Nanobody mutations against a Prolixibacter TIGR00725 family protein

A tyrosine on the last helix of the target, a TIGR00725 family protein from Prolixibacter, sat at the centre of this binding site, touched by all three loops of the starting nanobody. All structures and effects here came from a structure prediction model, not from measurement, and real binding may differ.

Target sequence: MKTIIGIMGPGESAGKEVCAFAEATGAALAKAGYVVLSGGRAEGVMQAAMKGAAKAGGLTVGILPGSDKKGMSEYVEIPVFTGIGHARNAVNVLSSEVVVAIGLGPGTSSEVSMAIKMKKPVILACMDEPDVQFFSRLGEVVAAGTPEDIVTFIRYKCNQNAHI

Starting nanobody: QVQLVESGGGLVQAGDSLRLSCAASGRGGIIIALGWFRQAPGKERERVASISNVRRSIDYADSVKGRFTISRDNAKRTLYLQMNTLKPEDTAVYYCAARDVRDNRYWGQGTQVTVSS

Computed backbone of the complex, before any changes:
Amino acid sequence: MKTIIGIMGPGESAGKEVCAFAEATGAALAKAGYVVLSGGRAEGVMQAAMKGAAKAGGLTVGILPGSDKKGMSEYVEIPVFTGIGHARNAVNVLSSEVVVAIGLGPGTSSEVSMAIKMKKPVILACMDEPDVQFFSRLGEVVAAGTPEDIVTFIRYKCNQNAHI
Amino acid sequence: QVQLVESGGGLVQAGDSLRLSCAASGRGGIIIALGWFRQAPGKERERVASISNVRRSIDYADSVKGRFTISRDNAKRTLYLQMNTLKPEDTAVYYCAARDVRDNRYWGQGTQVTVSS
Repeated sequence: MKTIIGIMGPGESAGKEVCAFAEATGAALAKAGYVVLSGGRAEGVMQAAMKGAAKAGGLTVGILPGSDKKGMSEYVEIPVFTGIGHARNAVNVLSSEVVVAIGLGPGTSSEVSMAIKMKKPVILACMDEPDVQFFSRLGEVVAAGTPEDIVTFIRYKCNQNAHI
Repeated sequence: QVQLVESGGGLVQAGDSLRLSCAASGRGGIIIALGWFRQAPGKERERVASISNVRRSIDYADSVKGRFTISRDNAKRTLYLQMNTLKPEDTAVYYCAARDVRDNRYWGQGTQVTVSS
């Protein structure tokens, strides 16, 4: 069974640096052999992550809010049409073995909070220290500064324990 | 770089309790493991207790099981060691340690614990 890593992040409000980080992360995860999952829309972090993963030869899964391909990223290989709108964010979290949140917005915040509640591993990137501290009070999260650190941490989570 | 500062050591009598704290500051890679080590005079540094951030597992040296408890507060970036039923054999310098995802290892300067009979 292939390991699915979910990338969450803001859509239209995502800045250029956040999108560049998301693209590099999608590529790094794909190169490491992971399936990359997102909300599948052609905007912001979703588009950037799917693009990075697809261009690196990875398998991409998009969990779409609607019933058809309208607004879907061209880089989604396997679309899943839920028809449940914003509620599909729960499907993103449940389908991910690890949740990687890149940047912060209302949708992303809801996905991080659900991941914490569901005891999913959570990696935060491109977030200000106060926001990282907020989620740290709610549960176990880690903050990453590079796509390479994200991939390495996921390998530890999926394949081995870390010893002091 | 991550800096670790221990506190809470001191001189106590056998049977007493102490609580050590380790405050983390600075920036590094993702911390994947945290722990307490100790070094008695003339002996090698030994692991006392550790936490894996990966599996969220806790491990203790046999000599301290049931007496010591490791814990952490992620929001405060602080690691604790609760040491109960202290014995003269627990006399050592206690070090806080961390390992990040890039395999860098960080050590505190140590805090002395002395247990008299």

Numbering runs sequentially along each chain, without an antibody scheme. The tyrosine, target Tyr156, formed an aromatic patch with Phe153, covered by binder Ile32 and Val101. The target's tail ran past CDR2 and ended with Ile164 against the nanobody's framework.

The first trial, I32Q in CDR1, was predicted to destabilize the complex severely. Ile32 had rested against target Phe153, Tyr156 and Ala162, whereas glutamine gave no reliable binding pose. A polar amide was probably a poor match for this nonpolar surface.

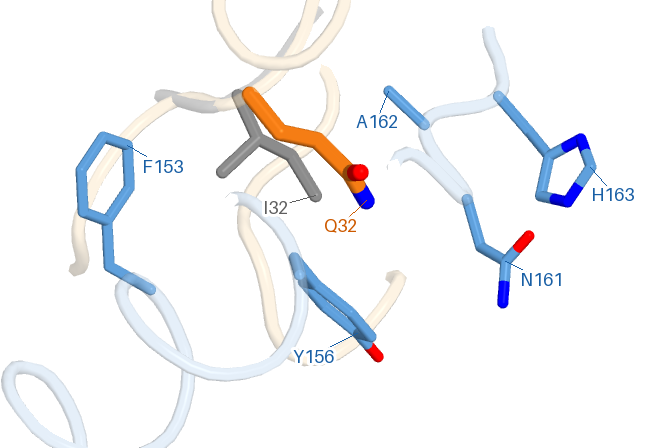
I32Q near target Phe153, Tyr156 and Ala162, with the old side chain gray, the new one orange and target residues blue. In every panel, a dashed line is a polar contact in that particular model; some don't hold up in repeat predictions, and the text doesn't count them.

R27Y, also in CDR1, was expected to be strongly destabilizing. Arg27 had no consistent target contact, yet the tyrosine variant could not be placed with confidence. The baseline's contacts did not explain this loss.

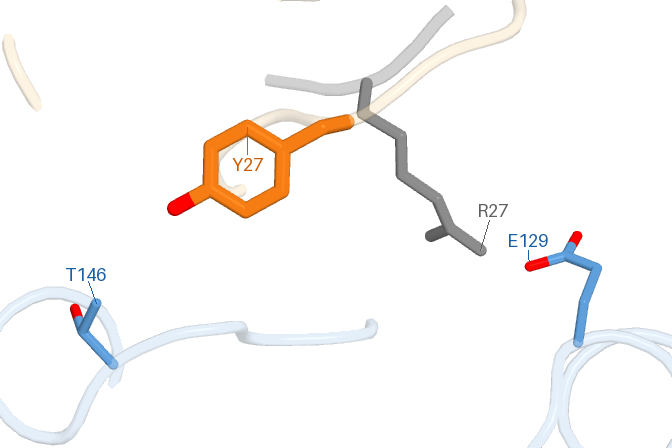
R27Y beside target Glu129 and Thr146.

In CDR2, I58T was predicted to stabilize the complex and became the new baseline. Neither side chain engaged the target steadily, although binder Ala75 gained contact with target Ser136. Any benefit of the smaller, more polar threonine was presumably indirect.

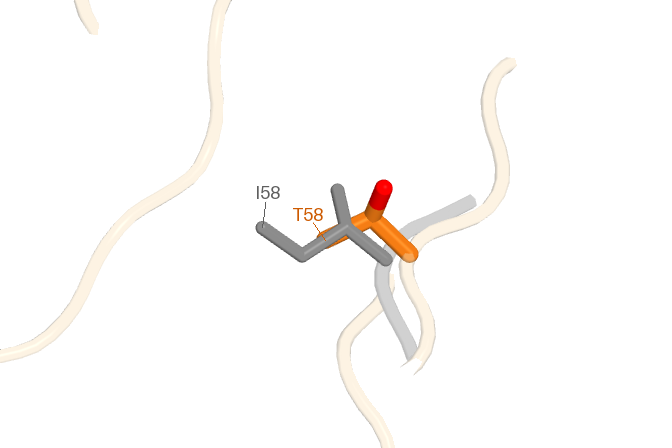
I58T, with no target residue close enough to draw.

Next came I32W, which greatly destabilized the modelled complex. Isoleucine's fit against target Phe153, Tyr156 and Ala162 gave way to an uncertain pose. Tryptophan is hydrophobic too, so its bulk was the likely problem.

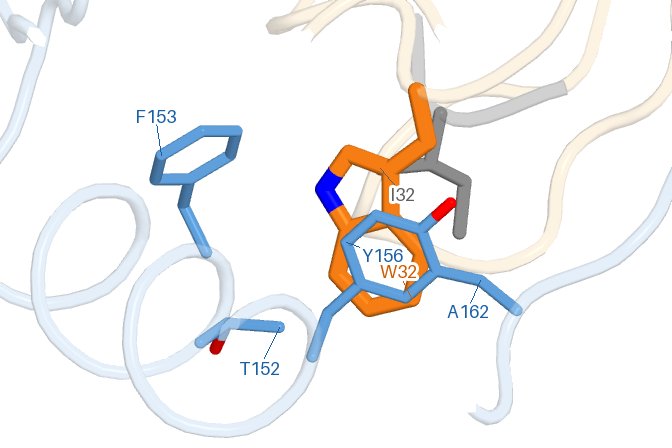
I32W with target Thr152, Phe153, Tyr156 and Ala162.

The prediction for S57F in CDR2 was a large destabilization. Serine had hydrogen-bonded to target Asn161, while phenylalanine could only lean against it, and binder Ala75 lost target Ser136. Replacing a small hydroxyl with a ring plausibly left the target's amide less well satisfied.

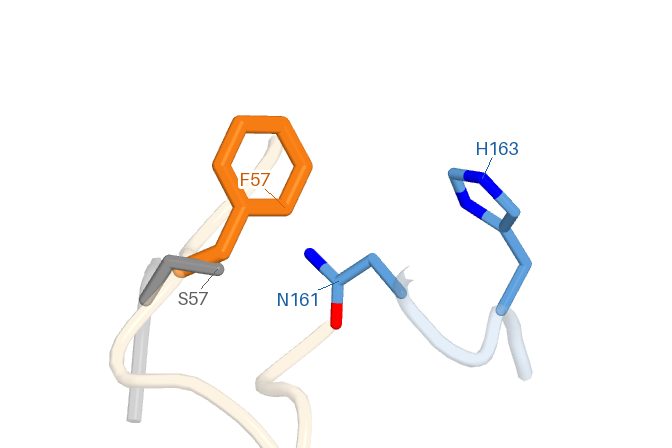
S57F next to target Asn161 and His163.

V54W, in the same loop, was predicted to destabilize the complex sharply. Valine had nestled against target Tyr156, Lys157 and Ala162, with its backbone hydrogen-bonded to Lys157. Tryptophan touched Glu140, Phe153 and Lys157 but lacked that bond. Binder Ser52 and Ser57 also lost their hydrogen bonds to target Asn161, and binder Ala75 left target Ser136, suggesting that the large ring displaced the loop.

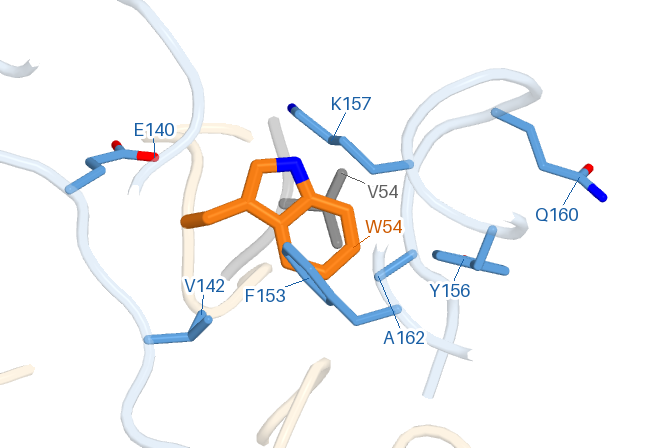
V54W, with the old binder laid onto the new pose, near target Glu140, Phe153, Tyr156 and Lys157.

With I32E, the computed complex was heavily destabilized. No dependable pose replaced isoleucine's packing on target Phe153, Tyr156 and Ala162. Burying a carboxylate there would probably cost its hydration with little in return.

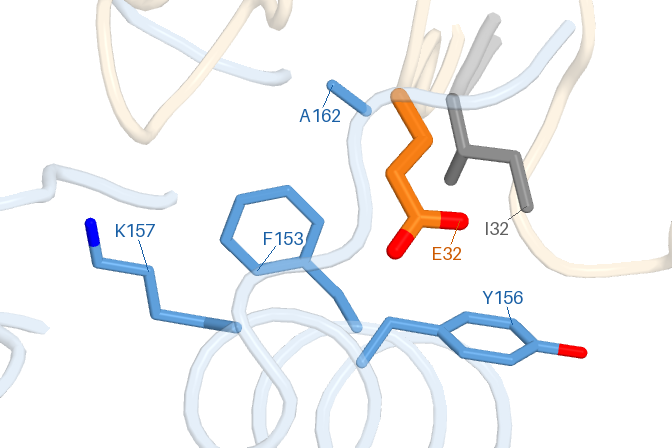
I32E among target Phe153, Tyr156, Lys157 and Ala162.

The CDR2 mutation R56Y was expected to stabilize the complex, and it joined I58T in the baseline. Both side chains lay against target Glu140, so the contacts offered no clear reason. Tyrosine may have provided a better packing surface. It also removed a positive charge that, in the starting design, had been close to target Lys157.

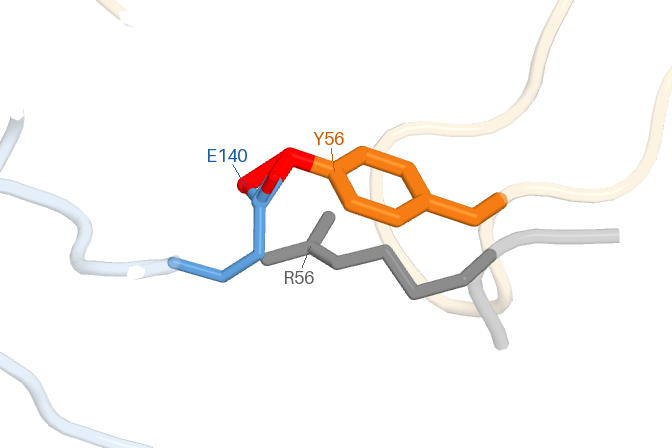
R56Y alongside target Glu140.

At the end of CDR1, G35S was predicted to destabilize the complex greatly. Glycine had only grazed target Ile164, and serine left the binding pose unresolved. There may have been little room for a side chain here.

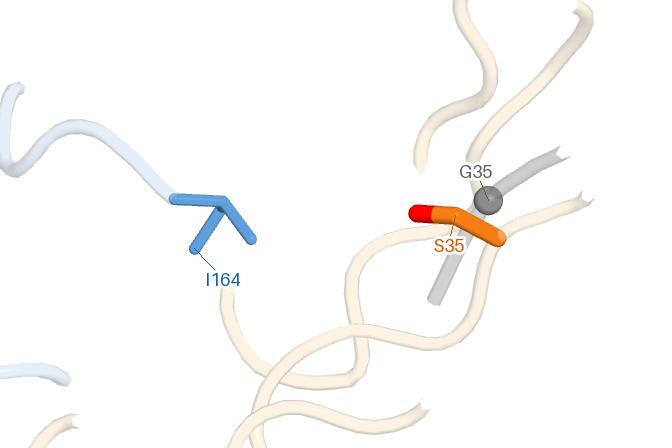
G35S near target Ile164.

R55N stabilized the predicted complex and was carried forward with I58T and R56Y. In the baseline, this CDR2 arginine had touched target Lys157 and Asn161, hydrogen-bonding to the backbone of the former and through its own backbone to the latter. Asparagine instead bonded to the backbone of target Gln160 and lay against Gln160 and Asn161. Binder Asn74 gained packing with target Glu140, while binder Arg47 lost target Ile164. The short, neutral amide may have suited the start of the tail better than a long cation beside a lysine.

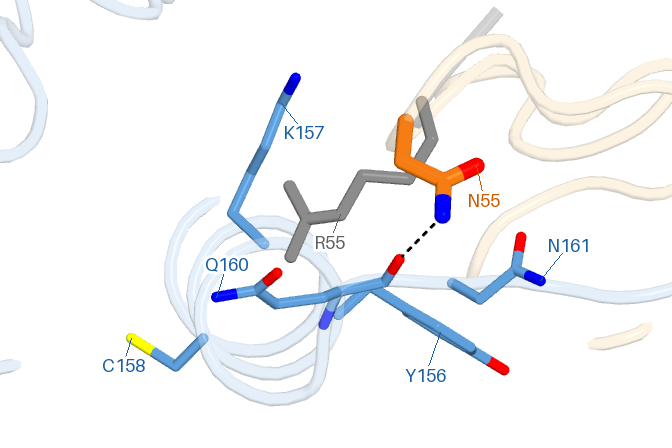
R55N with target Lys157, Gln160 and Asn161.

A large destabilization was computed for G35F. Like glycine, phenylalanine only brushed target Ile164, but binder Ile32, Ala33 and Phe37 lost their contacts with target Ala162, His163 and Ile164, respectively. The added bulk appeared to unseat the tail, consistent with the serine result.

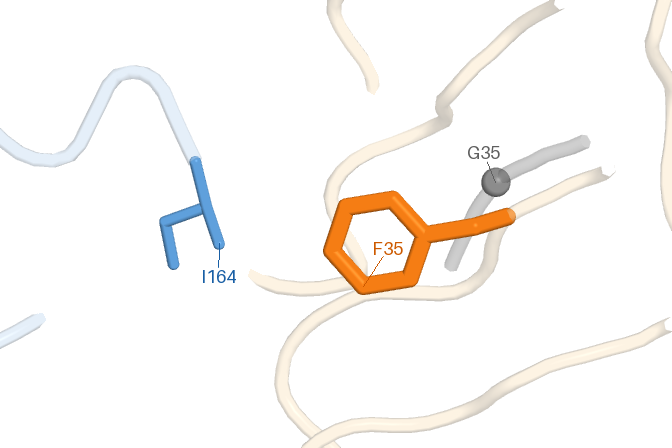
G35F beside target Ile164.

R105E in CDR3 left predicted stability essentially unchanged and was not kept. Arginine's marginal contact with target Ile164 disappeared. Binder Ala33, Ser50 and Ser52 gained contacts with target Ala162 or His163, but Ser50 lost Ile164, and binder Arg99 lost its hydrogen bond to target Tyr156. These gains and losses may have cancelled out.

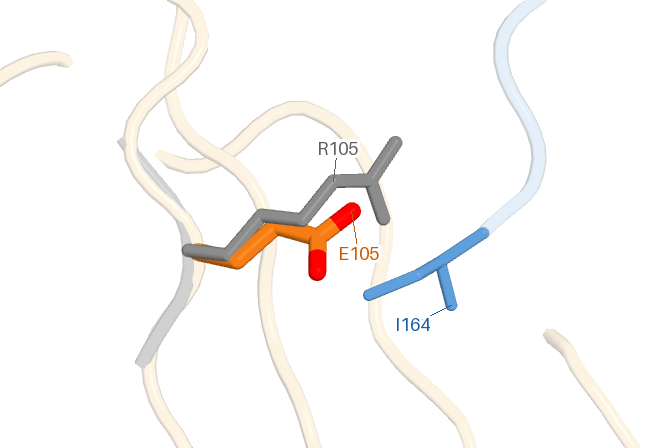
R105E and target Ile164.

D103E, also in CDR3, was predicted to be neutral, so the baseline stayed. Aspartate had no stable target partner, while the longer glutamate reached target Tyr156 with a hydrogen bond. That bond perhaps only repaid the cost of ordering a flexible side chain.

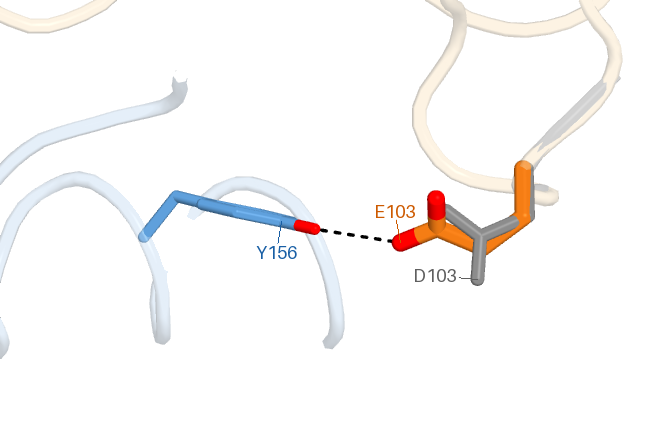
D103E near target Tyr156.

Y56V was expected to destabilize the complex. Tyrosine had rested on target Glu140, but valine made no lasting contact, and binder Asn74 also lost its packing there. Valine was probably too short to reach a residue that both arginine and tyrosine had touched.

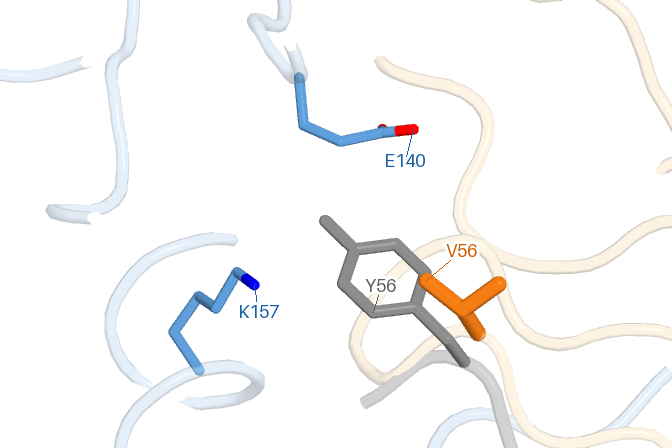
Y56V with target Glu140 and Lys157.

For V54H, the prediction was severe destabilization. Valine had contacted target Tyr156, Lys157, Gln160 and Asn161 while keeping its backbone bond to Lys157, and histidine yielded no trustworthy pose. As with tryptophan, a larger ring seemed unable to replace the compact branched side chain.

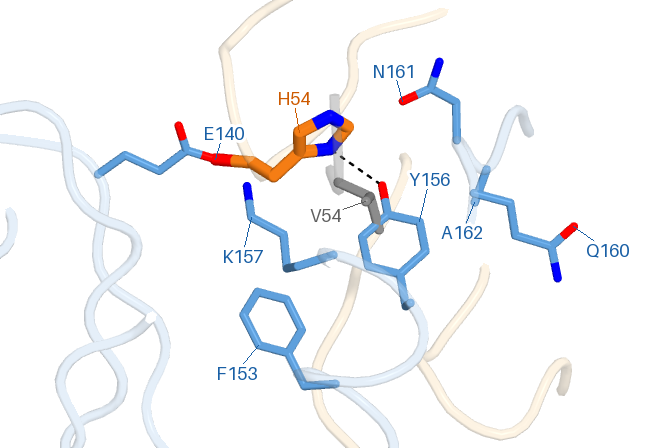
V54H among target Tyr156, Lys157, Gln160 and Asn161.

The best design overall combined R55N, R56Y and I58T, all in CDR2. It was predicted to form a far more stable complex than the starting nanobody, with a confidently modelled interface.

Final nanobody: QVQLVESGGGLVQAGDSLRLSCAASGRGGIIIALGWFRQAPGKERERVASISNVNYSTDYADSVKGRFTISRDNAKRTLYLQMNTLKPEDTAVYYCAARDVRDNRYWGQGTQVTVSS

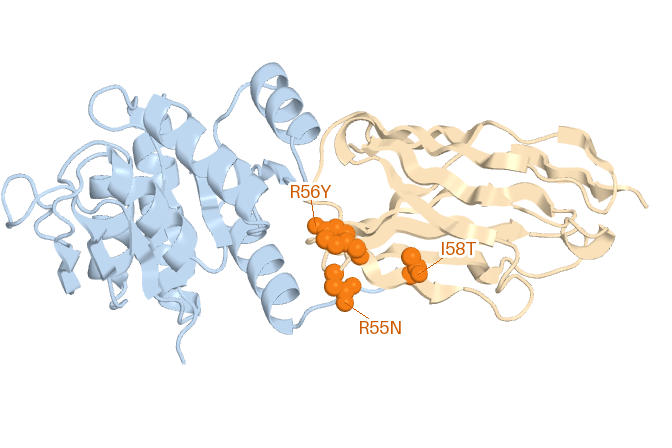
The final complex, with the target pale blue, the binder pale orange and the side chains changed by R55N, R56Y and I58T as orange spheres.

Taken together, the predictions favored branched aliphatic side chains against the target's last helix, with binder Ile30, Ile32, Val54 and Val101 covering the surface around Phe153 and Tyr156. Polar, charged and bulky replacements all fared badly at binder position 32, as did aromatic rings at 54. The target's terminal Ile164 lay against binder Ala33, Phe37 and Ser50, and glycine was preferred at nearby position 35.

In CDR2, the predictions favored a short amide at 55 for target Gln160 and Asn161, tyrosine at 56 for target Glu140, serine over phenylalanine at 57, and threonine at 58. Around this core, binder Arg27, Arg72 and Arg102 formed salt bridges in the final model with target Glu129, Glu140 and Asp149, respectively, and binder Arg99 hydrogen-bonded to target Tyr156 and the His163 backbone. Of those arginines, only Arg27 was tested, and it was strongly preferred to tyrosine. The models argued most consistently against disturbing the close fit on the aromatic patch or adding bulk along the target's tail.